User: Here are the sequences of a bacterial anti-sigma factor antagonist and an antibody Fv.

Target: MELSEKKAGKVTVLTLDGRLDASSATDFKDTIKRLIGNNEKFLVIDMKDVTFVDSTGLGGLISCLRNINKANGEIKISSLRDDVRAIFELTRLHSLFEIFHDEQTAVAHFED

Starting design: VH: QVQLVQSGAEVKKPGSSVKVSCKASGYIFTGYYIHWVRQAPGQGLEWMGWIEPYDGKTQYNEKFKGRVTITADKSTSTAYMELSSLRSEDTAVYYCARGHNFLKYWGQGTTVTVSS VL: DIQMTQSPSSLSASVGDRVTITCKASQNIIEALAWYQQKPGKAPKSLISSFNKLQSGVPSRFSGSGSGTDFTLTISSLQPEDFATYFCQQYFDLPYTFGQGTKVEIK

Predicted starting complex, target first:
């Protein structure tokens, strides 16, 4: 899984490309810890190019949500593919996250 | 700056219908669900359903299935809730609220009184 | 449907008191719980999401705790503006459901 970052004002957009699973969850969590350590705590996780998610990957997302909340930040998800969205729904994880159809809409809805 | 402004109070007879509007502003209308929640006098809150304005998909509380219709007009950033076959126990304040999951912003409420 | 049961239904308290309100879900809702404050004639106001995440502009005397099925809203030092009715809400599964409310009144 490849990770790329960009800034949109106070928001950092982290784009995930590939599989969010046991092989990639550690790199993902380490990236989030680094962003928090740099006081980058307003995050959009763009998942338009995520093709697969397993339970370890979902656990990584929950861990990131908790760490961002501890830092008084905010995390949003954008652009889930239908099959990945279905996995979120089966596990009820869609209830824990704000999920947007596109990155631009997610970025536009952070509080002052 | 996020605002949800609802239509005015209504008095209705049993067996009729009511349609309440909720005009949204200060955000991207298609980015969030619009929920409808009611509160009968002296009672708690009751979730009625939601609409995704992005594609018009809806979910309804089964209690109201067949009587409630929720719609949205993207061109006017307005959601509507229509409740049919009104009964006296439908007398309540009806709220629209914006959220994905929890209800962060609320309209001012619309009082609907059903009396014979 | 997930039933949400609040305790107590009402309480009387003085300014400066510590107030604790509990909310119990009929099944595990993980962390998908919100708290709302409602004053007479007004729409509810969101206080807390994700069981313990304070909403913007909410005073730090409000806090949430718990997990799974048992949740608590605490007001550490009650202020005059805190006399209101408080509701919990689960958003884990449809239909979303609320507790019956807890009215906090002046003693």

Where do they meet?

Expert: The site covers the target's stretch from R92 to H101, the helix bearing T105 and H109, nearby E111, and a patch around R66 and G73. Binder residues are labelled heavy or light and numbered sequentially along each chain; the others belong to the target. Every structure and outcome here is computed, and none comes from measurement.

User: What does the mutation light S50Y do, in CDR-L2?

Expert: It is predicted to strengthen binding, and this candidate becomes the working design. Serine only grazes N69, whereas tyrosine lies against target L65 and L96 and hydrogen-bonds to R66. The ring probably covers greasy surface that serine cannot reach. Elsewhere, heavy Y33 gains a hydrogen bond to R85, and light I30 meets L96.

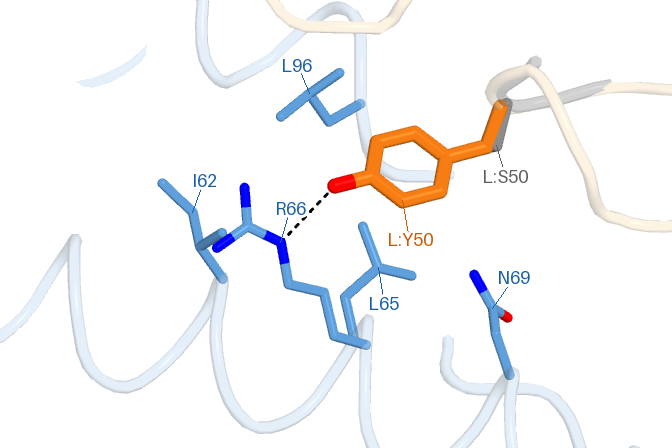
Light S50Y near target L65, R66, N69 and L96, with the old side chain gray, the new one orange and target residues blue. The close-ups each come from a single predicted structure, whose polar contacts are dashed; only those that persist from model to model count as bonds in the text.

User: And heavy Y32E, in CDR-H1?

Expert: Predicted binding is about the same, so the working design stands. Glutamate keeps tyrosine's contacts with target F100 and H109 but puts a negative charge near E98. Two hydrogen bonds elsewhere disappear, while heavy Y27 and heavy I28 gain contacts with H109 and A108, respectively. The gains and losses may cancel.

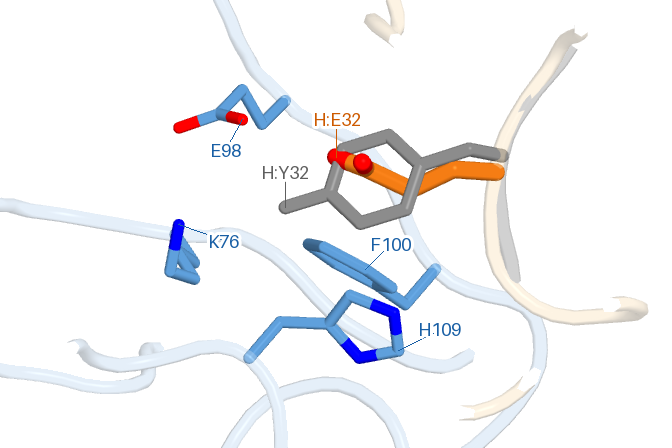
Heavy Y32E with target E98, F100 and H109.

User: How does light K53R fare, in CDR-L2?

Expert: This candidate is a poorer predicted binder and is set aside. Arginine keeps lysine's hydrogen bonds to N69 and the G73 backbone, but rests against E74 instead of N69. Light I30 also loses touch with L96. With charge and hydrogen bonds preserved, the contacts offer no clear explanation.

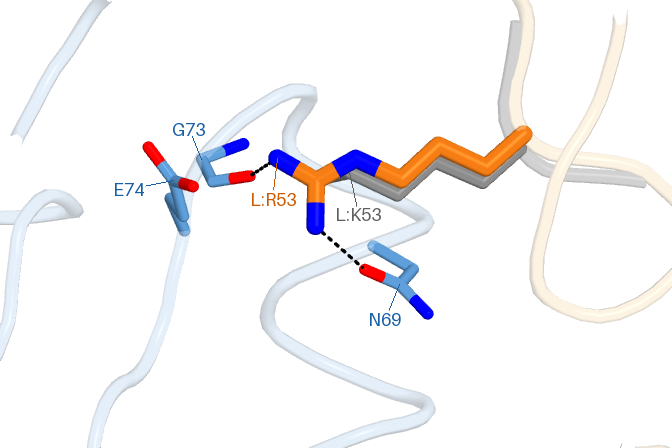
Light K53R with target N69, G73 and E74.

User: What about heavy Y32F?

Expert: It leaves predicted binding essentially unchanged, and tyrosine stays. Without the hydroxyl, the ring loses contact with E98 but still sits against target F100 and H109. All three residues seen here preserve those two contacts, which may explain the tolerance.

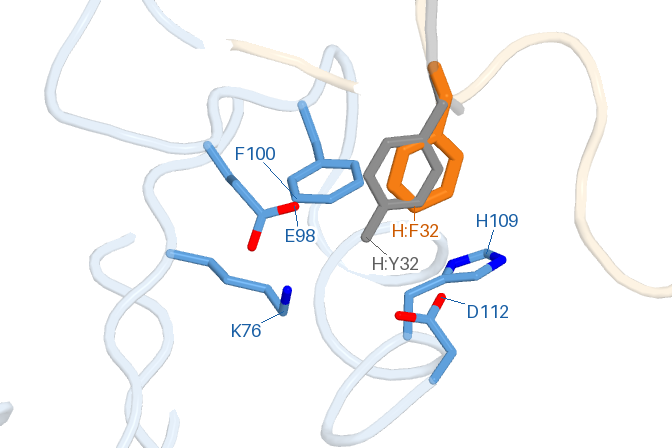
Heavy Y32F with target E98, F100 and H109.

User: What happens with light D93N, in CDR-L3?

Expert: The mutation is predicted to weaken binding and is dropped. Aspartate lies against target R92 and forms a salt bridge with it. Asparagine has nearly the same shape but offers only a neutral hydrogen bond, suggesting that the charge matters. The contact between light I30 and L96 also goes.

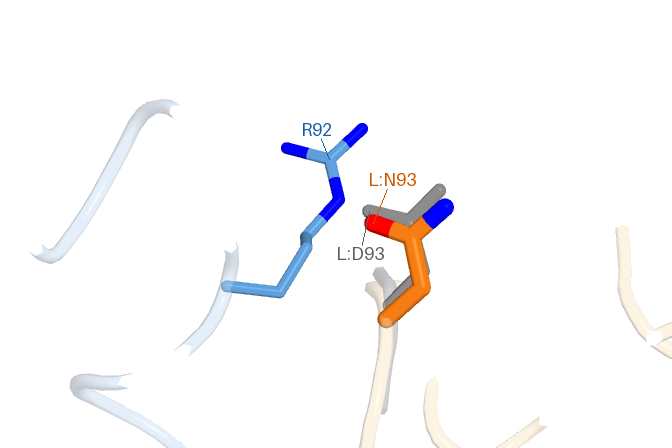
Light D93N beside target R92.

User: And light D93I?

Expert: That gives a far poorer predicted binder, so aspartate remains. Isoleucine touches target R92, but its hydrocarbon side chain can neither pair with the charge nor accept a hydrogen bond. A new backbone hydrogen bond from light Y91 to S95 apparently cannot compensate.

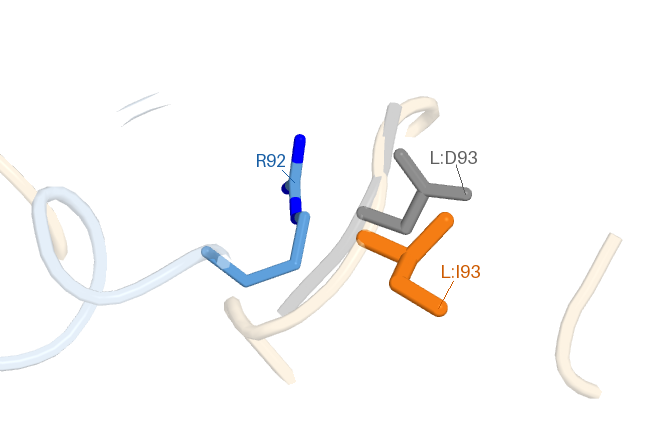
Light D93I beside target R92.

User: What does heavy K104Y do, in CDR-H3?

Expert: Binding is predicted to weaken, and the working design keeps lysine. Its salt bridge with E111 gives way to a ring that hardly reaches the glutamate, and light I30 loses L96. The missing charge pair is the likely cost.

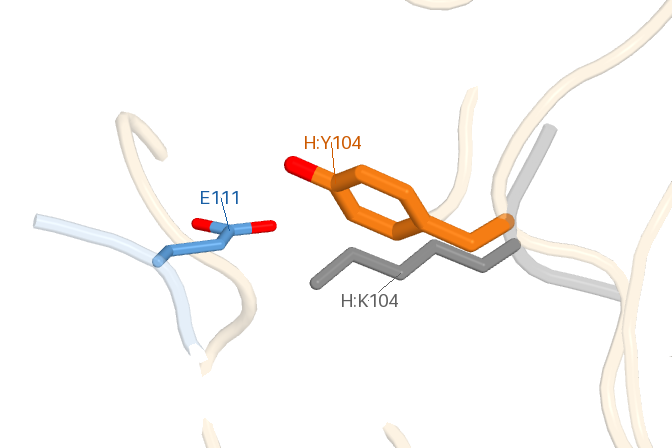
Heavy K104Y beside target E111.

User: How about heavy N101D, in the same loop?

Expert: It is predicted to weaken binding sharply and is not kept. Asparagine nestles against S95 and hydrogen-bonds to the backbone of S95 and F97. Aspartate loses these contacts, and light I30 again loses L96. Aspartate lacks the amide's hydrogen-bond donor and brings a negative charge close to E98, both plausible penalties.

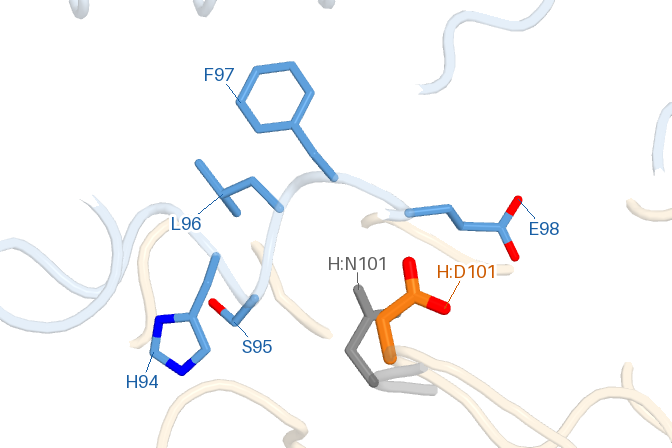
Heavy N101D with target S95, F97 and E98.

User: What comes of heavy I28V, in CDR-H1?

Expert: The candidate is a poorer predicted binder, so isoleucine stays. Isoleucine spans T105 and H109, and its backbone hydrogen-bonds to H109. Valine, one carbon smaller, keeps both interactions with H109 but no longer reaches T105. Covering both helix residues seems to count.

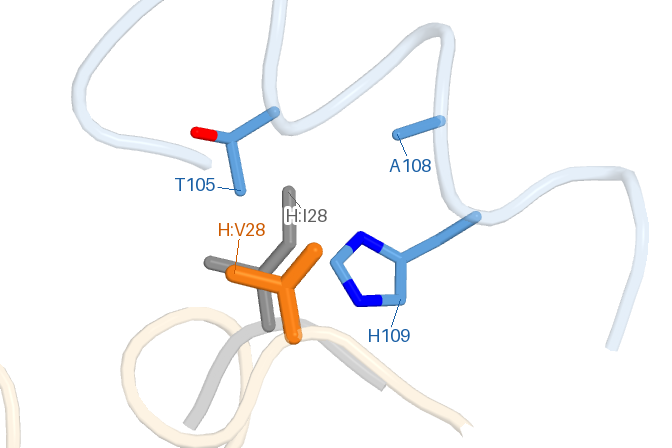
Heavy I28V with target T105, A108 and H109.

User: And heavy I28Q?

Expert: This mutation is predicted to weaken binding greatly and is discarded. Glutamine hydrogen-bonds to T105, but the packing on both helix residues and the backbone bond to H109 vanish, as does light I30's contact with L96. One polar link seems a poor exchange for a snug nonpolar fit.

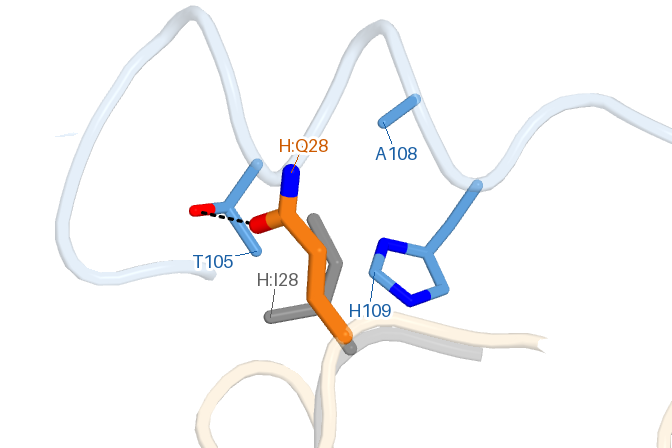
Heavy I28Q with target T105, A108 and H109.

User: What does heavy Y54E do, in CDR-H2?

Expert: It makes a much poorer predicted binder and is not carried forward. Glutamate touches target H101, as tyrosine does, but has no broad ring to lay against it. The light chain's contacts also shift: light Y91 and light F92 gain backbone hydrogen bonds to S95, while light K53 loses its bond to N69 and light I30 loses L96. The cause may therefore extend beyond the mutated position.

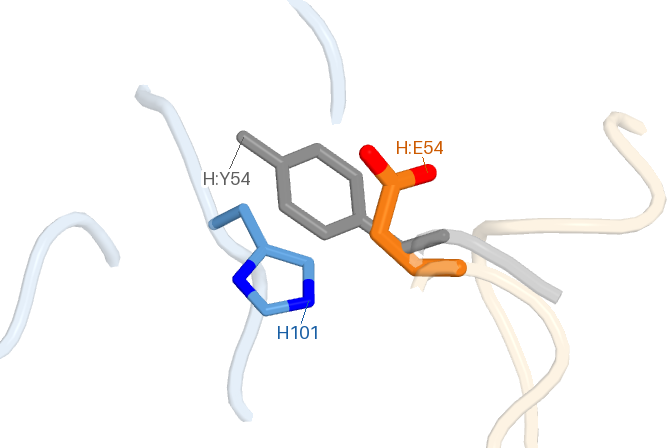
Heavy Y54E beside target H101.

User: And heavy Y54L?

Expert: Leucine is predicted to weaken binding too, though less than glutamate, so tyrosine is retained. It still contacts target H101, but heavy E52 loses its hydrogen bond to that histidine. Together, the two mutations suggest that an aromatic ring suits this spot, with an aliphatic side chain only a partial substitute.

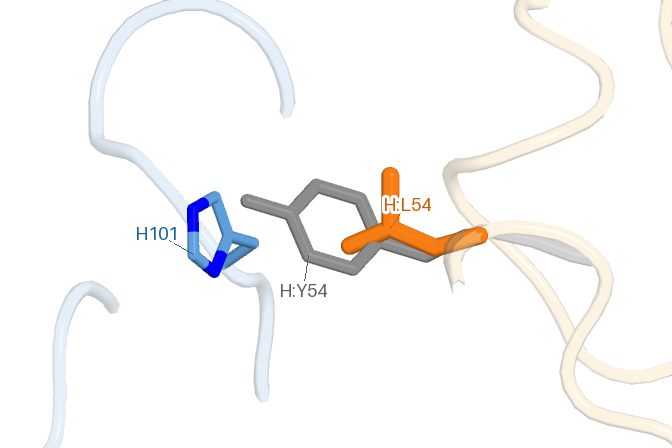
Heavy Y54L beside target H101.

User: Back in CDR-L3, how does light D93Q fare?

Expert: It is a poorer predicted binder than the working design, which stands. Like asparagine, glutamine replaces the salt bridge to target R92 with a hydrogen bond. The pattern suggests that this arginine prefers a negative partner, then a neutral polar one, and a nonpolar one least.

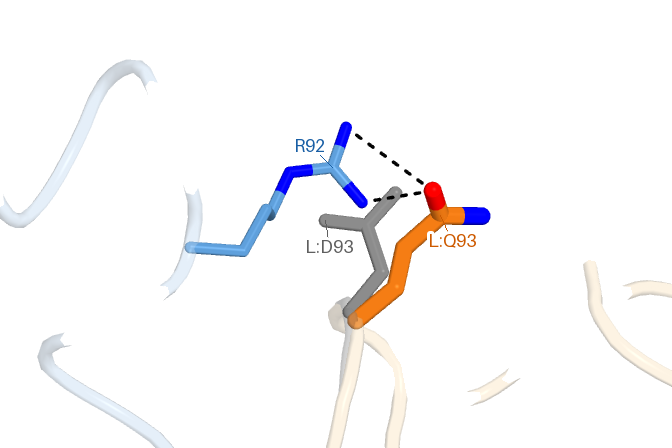
Light D93Q beside target R92.

User: What about heavy H100F, in CDR-H3?

Expert: The result is a better predicted binder, and it becomes the working design, carrying light S50Y along. Both rings lie against target E98, I99 and F100, so the contacts alone do not explain the gain. The larger, less polar phenyl ring may suit this partly hydrophobic surface better. The gain comes despite heavy Y33 losing its hydrogen bond to R85.

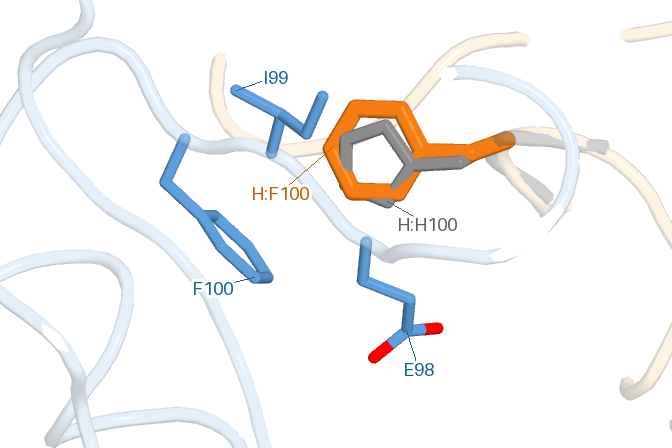
Heavy H100F with target E98, I99 and F100.

User: What happens with heavy E52D, in CDR-H2?

Expert: It is predicted to strengthen binding and joins the working design. By this stage the glutamate only brushes target H101, whereas aspartate hydrogen-bonds to it. The shorter side chain probably places the same carboxylate more favorably. Heavy Y105 also gains a hydrogen bond to E111, which may contribute.

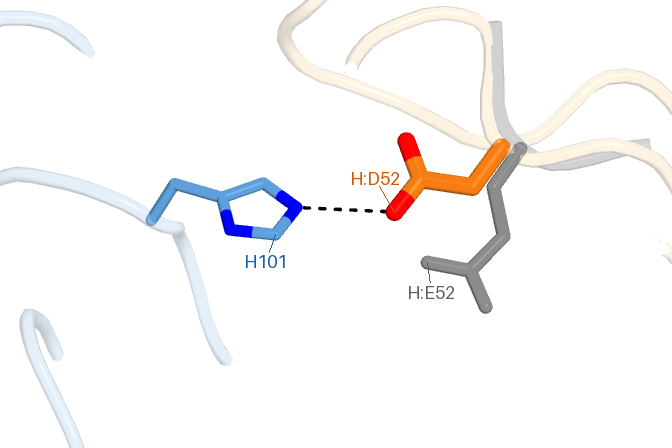
Heavy E52D beside target H101.

User: And light I30L, in CDR-L1?

Expert: Predicted binding hardly moves, and isoleucine is kept. Both side chains make only glancing contact with target L93, so exchanging these isomers probably alters little at the interface.

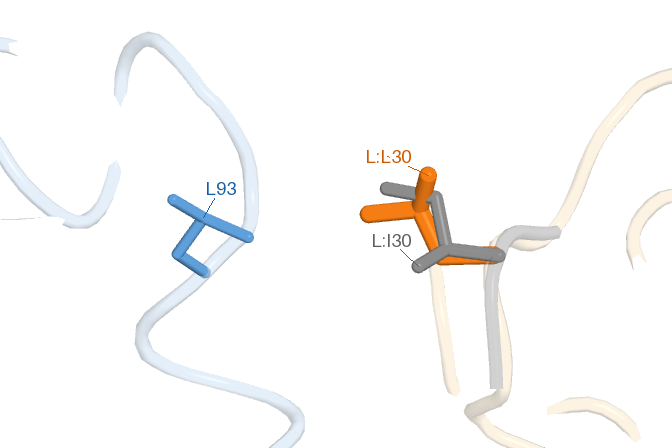
Light I30L beside target L93.

User: What does heavy F100P do?

Expert: It is predicted to weaken binding severely, so phenylalanine stays. Proline touches E98 but gives up target I99 and F100. Heavy Y32 also loses its packing on E98, and heavy Y105 its hydrogen bond to E111. Proline likely covers too little surface, and its rigid backbone may disturb CDR-H3.

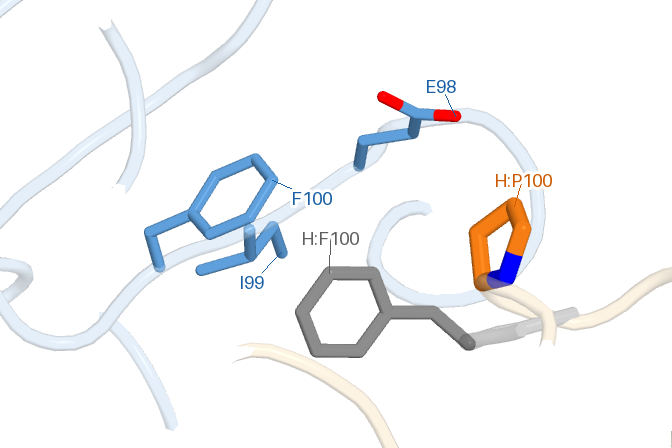
Heavy F100P with target E98, I99 and F100.

User: And heavy F100Q?

Expert: This candidate is a poorer predicted binder and is passed over. Glutamine contacts target E98 and F100 and trades packing on I99 for a hydrogen bond to its backbone. Heavy Y33 regains its bond to R85, but heavy Y32 loses E98 and heavy N101 no longer packs against S95. As with histidine, a polar side chain seems less suitable here than a flat, nonpolar ring.

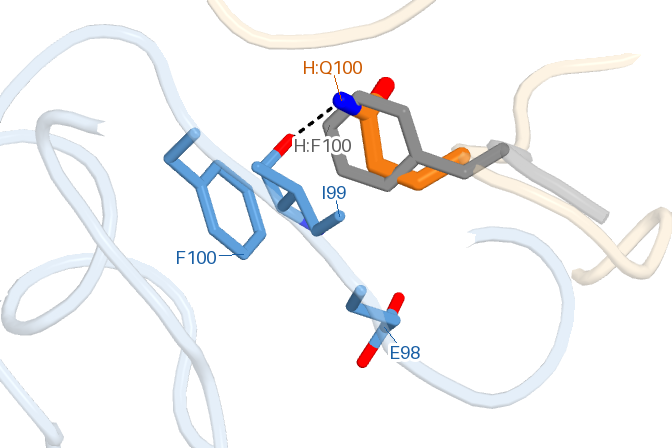
Heavy F100Q with target E98, I99 and F100.

User: Which design comes out best overall?

Expert: The one combining light S50Y, heavy H100F and heavy E52D. It is a far better predicted binder than the starting design, and its interface is modelled with confidence. In that model, light Y50 rests on L96 and hydrogen-bonds to its backbone.

Final design: VH: QVQLVQSGAEVKKPGSSVKVSCKASGYIFTGYYIHWVRQAPGQGLEWMGWIDPYDGKTQYNEKFKGRVTITADKSTSTAYMELSSLRSEDTAVYYCARGFNFLKYWGQGTTVTVSS VL: DIQMTQSPSSLSASVGDRVTITCKASQNIIEALAWYQQKPGKAPKSLISYFNKLQSGVPSRFSGSGSGTDFTLTISSLQPEDFATYFCQQYFDLPYTFGQGTKVEIK

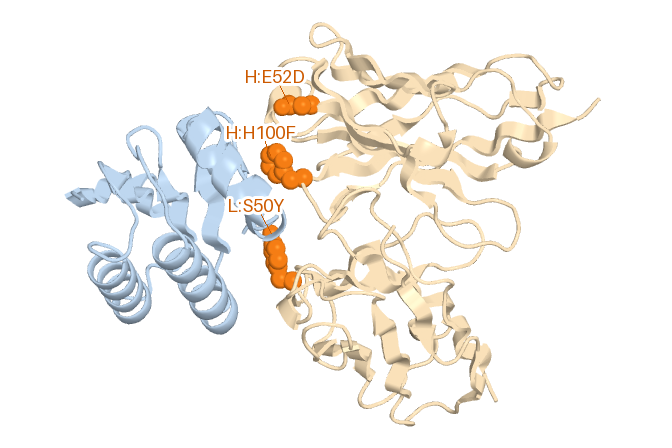
The whole final complex, with the target pale blue, the binder pale orange and the side chains that differ from the start as orange spheres.

User: So what does this target want from a binder?

Expert: The predictions favor aromatic rings at three places: tyrosine at light 50 against L96, phenylalanine at heavy 100 across target E98 to F100, and tyrosine at heavy 54 against target H101. They also favor isoleucine at heavy 28, spanning T105 and H109.

Among polar contacts, they favor aspartate at light 93 for target R92, lysine at heavy 104 for E111, and the short aspartate at heavy 52 for target H101. Heavy 101 does better with asparagine's neutral amide, which bonds to the backbone of S95 and F97, and light 53 with lysine than arginine. Heavy 32 and light 30 tolerate the replacements tried.

The predictions disfavor breaking either of those salt bridges, putting an acid at heavy 101 or heavy 54, and using proline at heavy 100. They also go against trading close nonpolar packing at heavy 28 or heavy 100 for a single hydrogen bond.